The target is the RelE toxin of the bacterial RelE/RelB toxin-antitoxin system: MEEYARIGYTSGQSFAVLKRKDFARWQVSERLPDTALCKAVEEMKRGLIDADLGGLLYKKRIGRPGSGKSGGYRTLLSARIGGRYVFLHGFSKSEKANITPEERKALQFAGKVFLDLSREALAKALKAGVLLEVHCEQDH

The starting binder is a nanobody, numbered sequentially along its chain: QLQLVESGGGLVQAGGSLRLSCTASGSYDIIGWFRQGPGKEREFVAVIFPDDDETYYVDSVKGRFTISRDNAKNTLYLQMNSLKSEDTAVYYCAALQLPKNPKGYWGKGTRVTVSS

Here is the predicted structure of the unmutated complex.
């Protein structure tokens, strides 16, 4: 009984961490594990965000082991904090310094599309492989 | 360098239909339609993912608008039926390339006015 009352399963604001399939390809090529993405999301929940780019688009740095603070990856994700998170794009510092204003606007619109998907549309996007889940459940 | 050219906007009476077109000069990962009504922010309308032709719509247009592609002409369409005054807006074709560096492309927009 308390399970159904506690979980709020009827909420459209349920927690989910997702990634675009092209982000997942980049992630594999960079050997970046899902656990690093999950850690980044937990930090964002505590307000640790490297840049708020507006339109629910955020920049979050993800460090490499042994690279120090200046090394590692830059990720761009759209999120409603505490709710749905969608990793859209990633790059290393050596690839480029930043995205352009035009790229930012494009990512803001793409991100809003994914954040605004209904549960049914999200299930469809997952089945089609357009979006993939980020596995953040911890083994105990 | 991806070019997007829209056409098909105009004045139409409520309940009427209109079809917008957007011709692209190259490939993309996401393409769709956005709109900006008077005094409003630009909003998502419909999107298609070319890899699997999956389509997604904002709830306010679902069942009335249909997004589709003609791959031979590299052209995106938006069929708008049962038009309402709140559909009045400038409609933009937009495409995103998300390889190594994201690149966004926008058309100049085509105006749709729905009169009562």
């Amino acid at each position: 009984m308390e399970e159904y009352a506690r979980i709020g399963y009827t909420s459209g604001q349920s927690f989910a961490v997702l990634k675009r399939k092209d982000f997942a390809r980049w992630q594999v090529s960079e050997r970046l594990p899902d656990t690093a993405l999950c850690k980044a999301v937990e930090e964002m929940k505590r307000g640790l965000i490297d840049a708020d780019l507006g339109g629910l688009l955020y920049k979050k740095r993800i460090g490499r082991p042994g690279s120090g603070k200046s090394g590692g990856y830059r990720t761009l994700l759209s999120a409603r904090i505490g709710g749905r998170y969608v990793f859209l794009h990633g790059f290393s510092k050596s690839e480029k310094a930043n995205i352009t204003p035009e790229e930012r606007k494009a990512l803001q619109f793409a991100g809003k599309v994914f954040l605004d998907l209904s549960r049914e549309a999200l299930a469809k996007a997952l089945k089609a492989g357009v979006l993939l889940e980020v596995h953040c459940e911890q083994d105990h | 360098q991806l070019q997007l050219v829209e056409s098909g906007g105009g004045l139409v009476q409520a309940g009427g239909s209109l079809r917008l077109s957007c011709t692209a000069s190259g490939s993309y990962d996401i393409i769709g339609w956005f709109r900006q009504g008077p005094g409003k922010e630009r909003e998502f309308v419909a999107v298609i993912f070319p890899d699997d032709d999956e389509t997604y719509y904002v709830d306010s247009v679902k069942g009335r608008f249909t997004i589709s592609r003609d791959n031979a002409k590299n052209t995106l369409y938006l069929q708008m039926n049962s038009l309402k005054s709140e559909d009045t807006a400038v409609y933009y074709c937009a495409a995103l390339q998300l390889p190594k560096n994201p690149k966004g492309y926008w058309g100049k927009g085509t105006r749709v006015t729905v009169s009562s």

All structures and outcomes here come from comparing computed predictions of the complex, and none is measured.

The first round makes V47Y, at the edge of the binder's CDR2 loop, and N101E, in CDR3. The starting design cannot be placed reliably on the target, so neither old residue has known partners. Which is predicted to bind more tightly, V47Y/N101E or the starting design?

The starting design is, and it stays. The variant has no dependable placement either, so contacts cannot explain the difference.

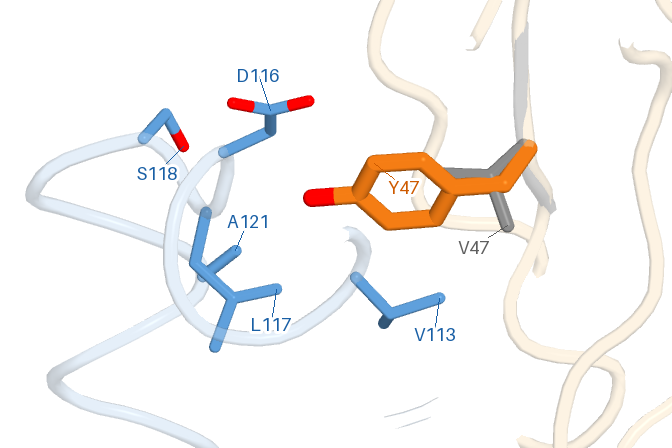
V47Y near target V113, D116, L117, S118 and A121, with the binders superimposed, the old side chain gray, the new one orange and target residues blue. Dashes in these pictures mark polar contacts in a single prediction; some don't hold up in repeat predictions, and the text doesn't count them.

D29V/K103F replaces charged residues in CDR1 and CDR3, again without known partners, with hydrophobic ones. Is this expected to reinforce the interaction?

No, it is likely undermined, and both mutations are dropped. The complex remains too uncertain to suggest why.

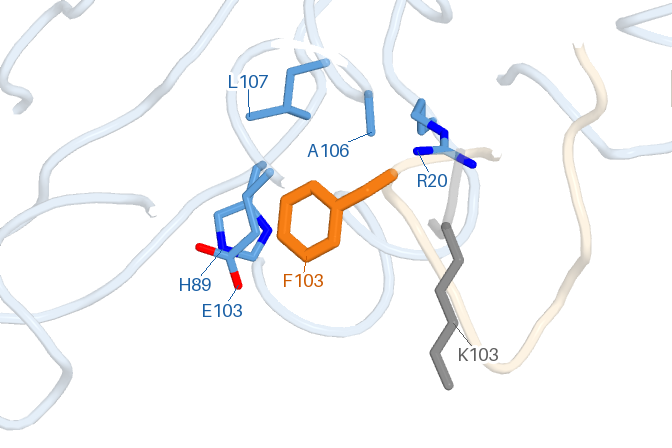
K103F near target R20, H89, E103, A106 and L107, with the binders superimposed.

P99H/P102M replaces both CDR3 prolines, whose contacts are likewise unknown. Is predicted binding worse or better?

Far better, and this becomes the best design so far. The nanobody now takes a defined position, with its M102 against target H89, E103 and L107 and its H99 grazing target D22. Losing the prolines may free the loop to fit, while methionine adds a flexible nonpolar contact, but neither mutation can be credited alone.

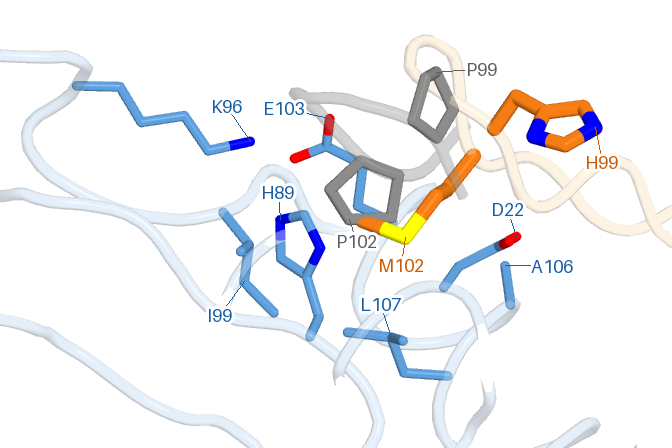
P99H/P102M among target D22, H89, K96, I99, E103, A106 and L107.

Binder V47 rests on target V113, and binder L98, in CDR3, lies against target R20 and A110. Is V47E/L98K predicted to hold on as well as the best design so far?

No, it holds on far less well and is discarded. It loses its defined position, plausibly because charges shed water at a cost that largely nonpolar contacts cannot repay.

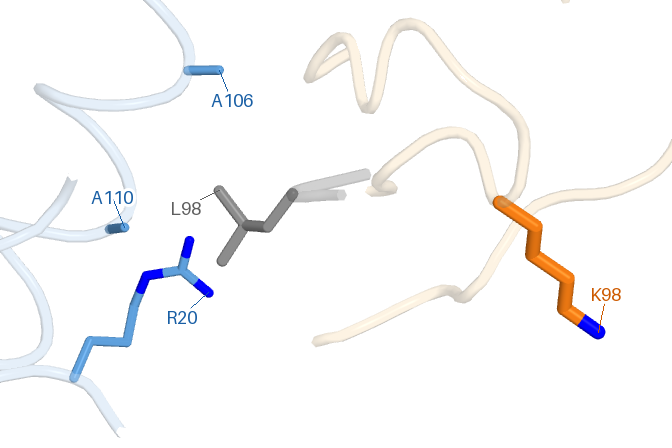
L98K beside target R20, A106 and A110, with the binders superimposed.

In CDR3, binder L96 meets a target helix at A106, F109 and A110. Would ordering L96V be expected to give a better binder?

Yes, a better one is predicted, and the mutation is kept. Binder V96 still touches target A106 and F109, while binder I30 takes over the contact with target A110. The shorter side chain may let CDR1 settle closer to the helix.

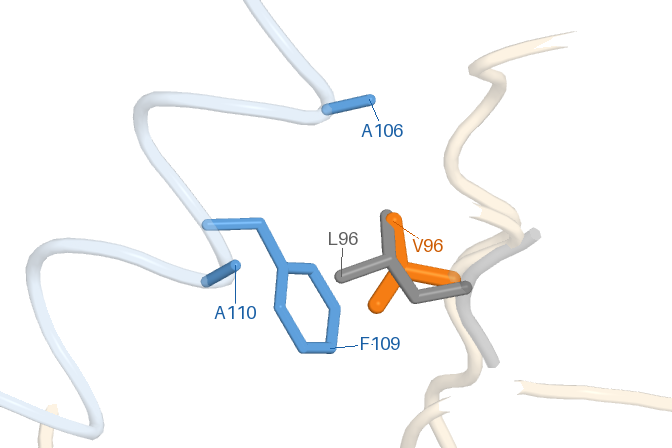
L96V against target A106, F109 and A110.

In CDR2, binder E54 forms a salt bridge with target K124 and leans on target A128 and V130. What is the predicted effect of E54D?

Binding is greatly impaired, so glutamate stays. Binder D54 touches target K124 but loses the salt bridge and its other partners, and binder W106 leaves target F109. Since the charge is unchanged, the reach of glutamate's extra methylene group probably matters.

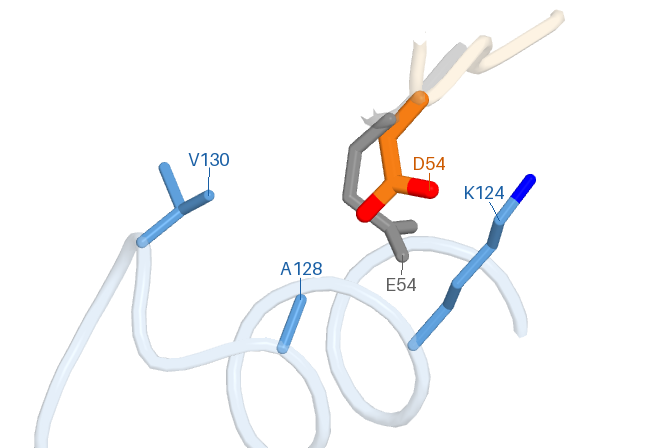
E54D beside target K124, A128 and V130.

Binder Y56, at the end of CDR2, lies across target L117, A121, K124 and A125. Which is modelled as the tighter binder, Y56W or the best design so far?

The best design so far, by a wide margin, and it is retained. The variant cannot be placed with confidence. Tryptophan may be too bulky for the site, though there are no reliable contacts to confirm it.

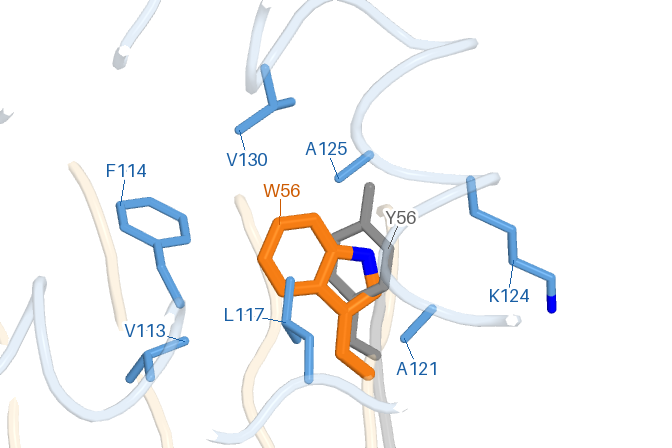
Y56W among target V113, F114, L117, A121, K124, A125 and V130.

Binder D51, in CDR2, has no steady partner, while binder H99 touches and hydrogen-bonds to target D22. Is D51E/H99K likely to reinforce the modelled interaction?

Yes, it is likely reinforced, and both mutations carry forward. Binder K99 forms a salt bridge with target D22, despite the like charge of target R25 nearby, and binder E51 only brushes target K21 and R25. The new charge pair is a plausible cause, but neither mutation is tested separately.

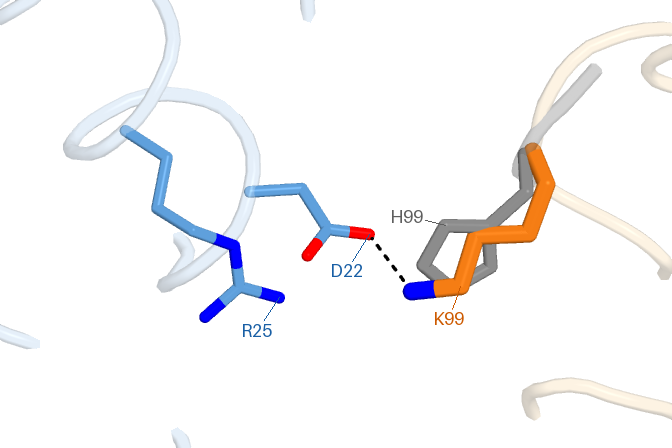
H99K beside target D22 and R25.

Binder D29 sits near another negative charge, target D22, and binder M102 nestles against target H89, E103 and L107. Is D29K/M102R expected to grip the target as well as before?

No, far less well, and the pair is rejected. No reliable arrangement emerges, although both new charges look complementary to nearby target acids. Arginine may be a poor substitute for methionine against target L107, but the lysine could also be responsible.

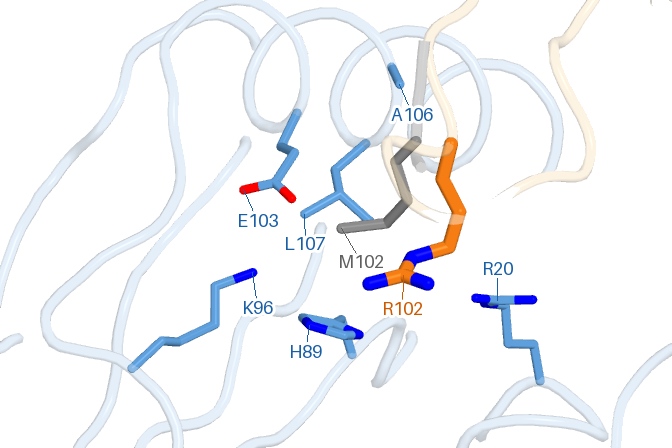
M102R near target R20, H89, K96, E103, A106 and L107, with the binders superimposed.

In the best design so far, binder Y56 reaches target V130 as well as L117, A121, K124 and A125. Would ordering Y56W on this background give a better predicted binder?

No, a far worse one, so tyrosine remains. Tryptophan keeps target A121, K124 and A125 but loses L117 and V130. Binder F44 also leaves target L117, and salt bridges break between binder E54 and target K124 and between binder K103 and target E102. The larger ring seems to disturb the fit well beyond its own site.

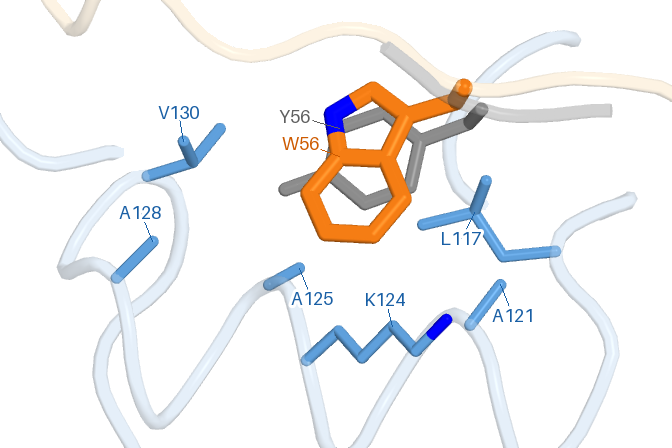
Y56W against target L117, A121, K124, A125, A128 and V130.

Y56E puts an acid in place of that tyrosine, which touches target K124 and the nonpolar residues around it. How does predicted binding respond?

It is severely impaired, and the mutation is dropped. The binder no longer has a clear position, suggesting that a possible charge pair with target K124 cannot replace the ring's broad contact.

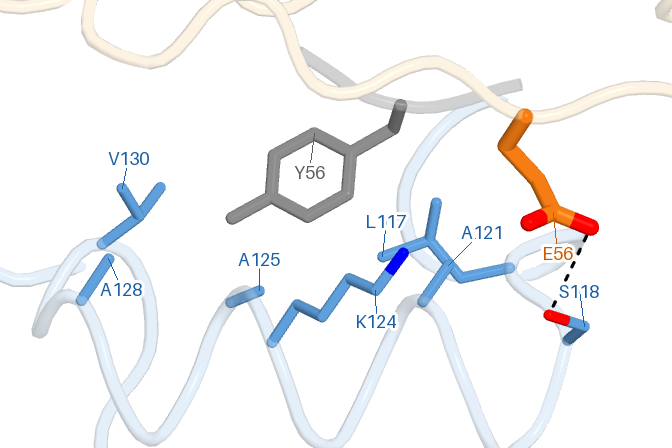
Y56E among target L117, S118, A121, K124, A125, A128 and V130.

In CDR2, binder D52 makes a salt bridge with target K21 and touches target V130, while binder E54 bridges to target K124 and touches A128 and V130. Which should bind more tightly in the prediction, D52E/E54V or the best design so far?

The best design so far wins by a large margin and stays. Binder E52 preserves the old contacts, but V54 merely touches target K124. Binder F44 and D59 lose their holds on target L117 and S118, although binder V47 gains contact with target V113. The missing salt bridge is a likely cause, consistent with E54D.

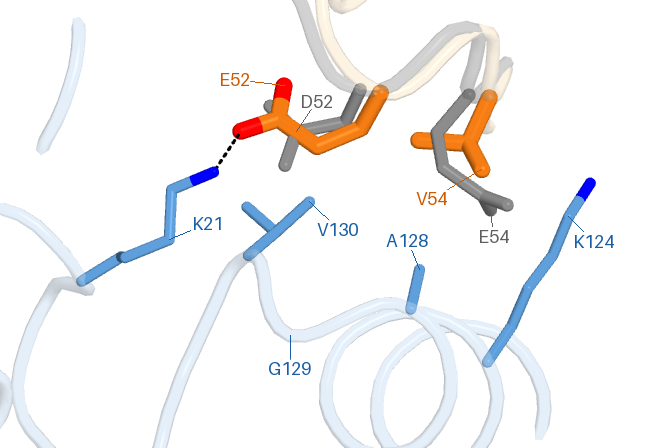
D52E/E54V near target K21, K124, A128, G129 and V130.

Binder L98 contacts target R20, A106 and A110, with a backbone hydrogen bond to R20, and binder G104, also in CDR3, skims target A106. Is L98F/G104D predicted to strengthen the interaction?

No, it is likely left about as it is, and the pair is not adopted. Binder F98 keeps target R20 and A110 without the hydrogen bond, and binder D104 meets target K105, A106 and F109. Binder E51 gains a salt bridge with target K21, while binder I30 leaves target F109 and A110. Gains and losses appear to cancel.

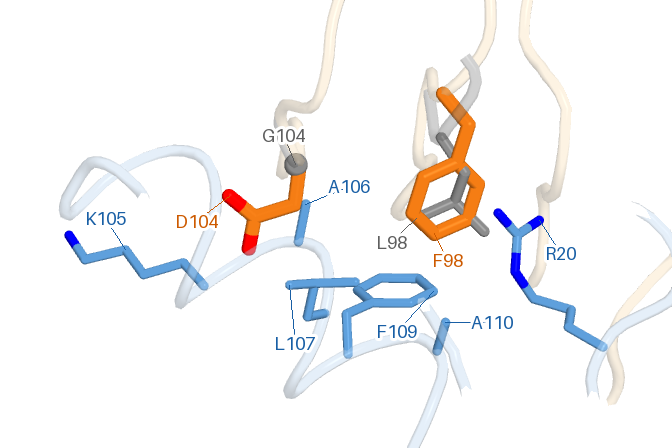
L98F/G104D among target R20, K105, A106, L107, F109 and A110.

Binder I30 sits on target F109 and A110, and binder V96 on target A106 and F109. Is computed binding worse or better when I30V/V96A trims both?

Neither: it is about unchanged, and the best design so far stands. Both smaller residues still reach target F109, and the alanine keeps target A106. Retaining these contacts may be enough, despite small rearrangements around CDR2.

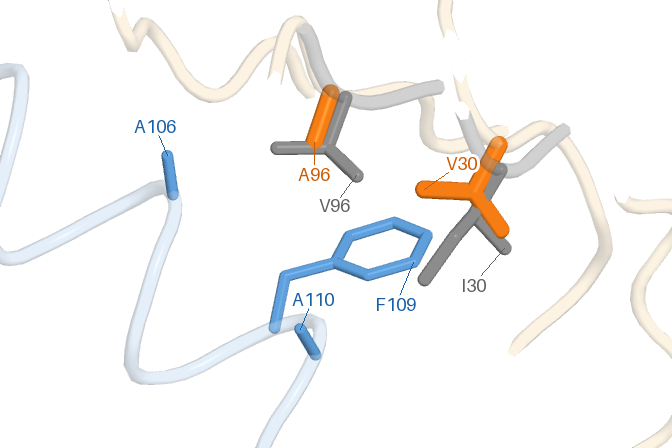
I30V/V96A against target A106, F109 and A110.

Binder E54 and K99 form salt bridges with target K124 and D22, respectively. With aromatic rings at both positions, is E54F/K99Y predicted to hold on as well?

No, it holds on much less well and is set aside. Binder F54 lies against target K124, A125 and V130, and binder Y99 against target D22. Both salt bridges are gone, as is the backbone hydrogen bond from binder T55 to target K124. Ring contacts apparently cannot compensate, though each mutation's share is unknown.

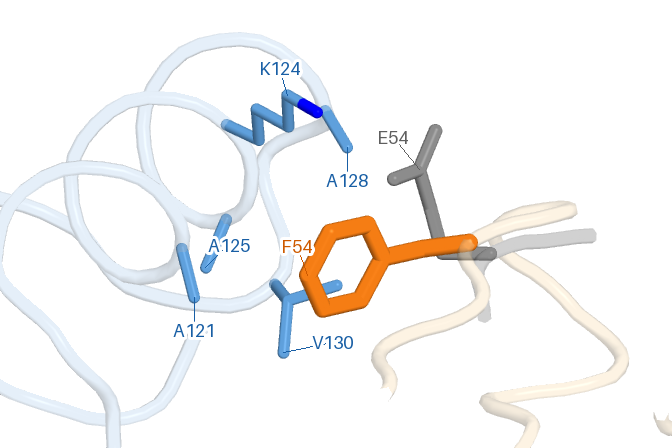
E54F beside target A121, K124, A125, A128 and V130.

Binder D52 pairs with target K21 and touches target V130, and binder A94, at the base of CDR3, touches target F109. Would an order for D52F/A94I be expected to yield a better binder?

No, a roughly equivalent one, so neither mutation is kept. Binder F52 rests on target K21, G129 and V130, and binder I94 stays on target F109. Binder E51 takes over the salt bridge with target K21, which may cushion the loss of the aspartate.

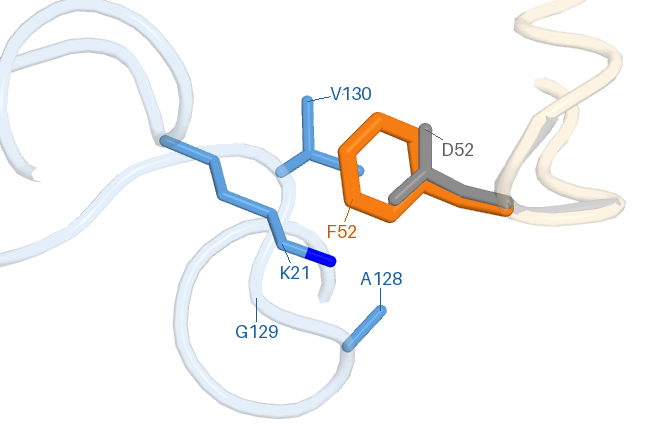
D52F near target K21, A128, G129 and V130.

Binder V47 now makes only glancing contact with target V113. How would you describe the predicted outcome of V47M?

Binding is strongly impaired, and valine stays. Methionine does settle against target V113, but binder I30 loses target F109 and A110, and binder D52 loses its salt bridge with target K21. The longer side chain may gain its own contact by nudging neighbouring loops out of place.

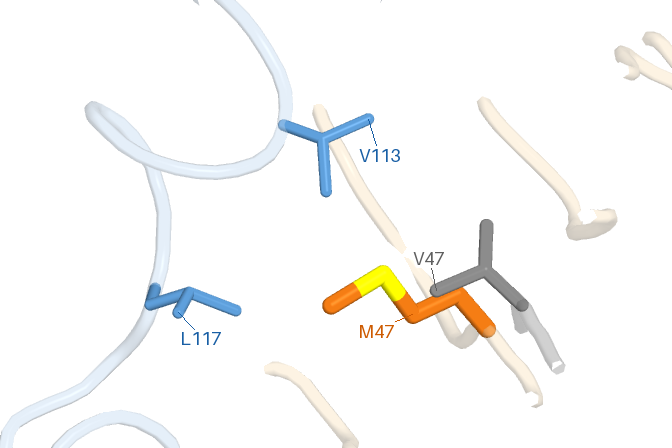
V47M beside target V113 and L117.

In CDR2, binder F49 covers target F114 and V130, while binder Y56 spans target L117, A121, K124, A125 and V130. Which has the tighter predicted binding, F49M/Y56R or the best design so far?

The best design so far does, by a long way, and it is kept. The variant shifts on the target, with binder M49 against target V113 and L117 and binder R56 hydrogen-bonded to the backbone of target D116. Binder framework residues F34 and F44 lose target V113 and D116, respectively. The replaced rings probably help fix the binder's orientation.

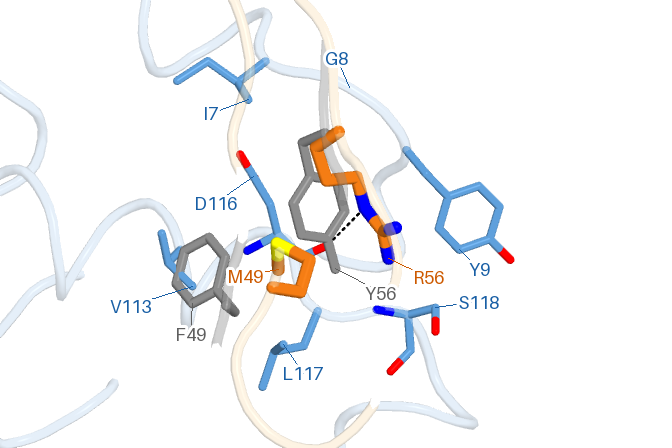
F49M/Y56R near target I7, G8, Y9, V113, D116, L117 and S118, with the binders superimposed.

The best design overall carries D51E/L96V/P99K/P102M and is predicted to bind far better than the start, with a confidently modelled interface: QLQLVESGGGLVQAGGSLRLSCTASGSYDIIGWFRQGPGKEREFVAVIFPEDDETYYVDSVKGRFTISRDNAKNTLYLQMNSLKSEDTAVYYCAAVQLKKNMKGYWGKGTRVTVSS

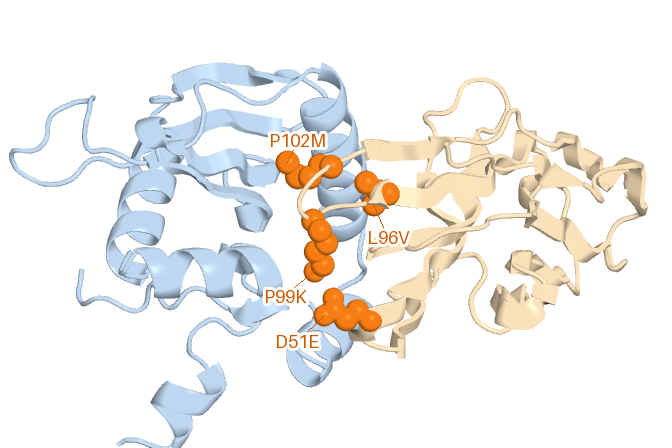
The whole final complex, with the target pale blue, the binder pale orange and side chains that differ from the start as orange spheres.

What, then, does RelE want from a binder? The predictions favor nonpolar cover along its helical surface. Binder I30, F34, A94, V96 and W106 gather around target F109, while binder F44, F49 and Y56 cover the patch containing target V113, F114, L117 and V130. Tyrosine outperforms every replacement tried at binder position 56, and valine is preferred to leucine at 96. In CDR3, the favored design replaces both prolines, keeps L98 against target R20 and A110, and sets M102 against target H89, E103 and L107.

Around this core, the predictions favor complementary charges with enough reach, especially binder glutamate 54 for target K124 and probably binder lysine 99 for target D22. Binder D52, K62 and K103 add salt bridges to target K21, E120 and E102, respectively. Binder positions 30, 52, 94, 96, 98 and 104 tolerate certain paired changes without gain. The predictions argue against shortening or neutralizing binder E54, enlarging V47 or Y56, and placing charges where the binder's nonpolar or aromatic side chains already fit the target.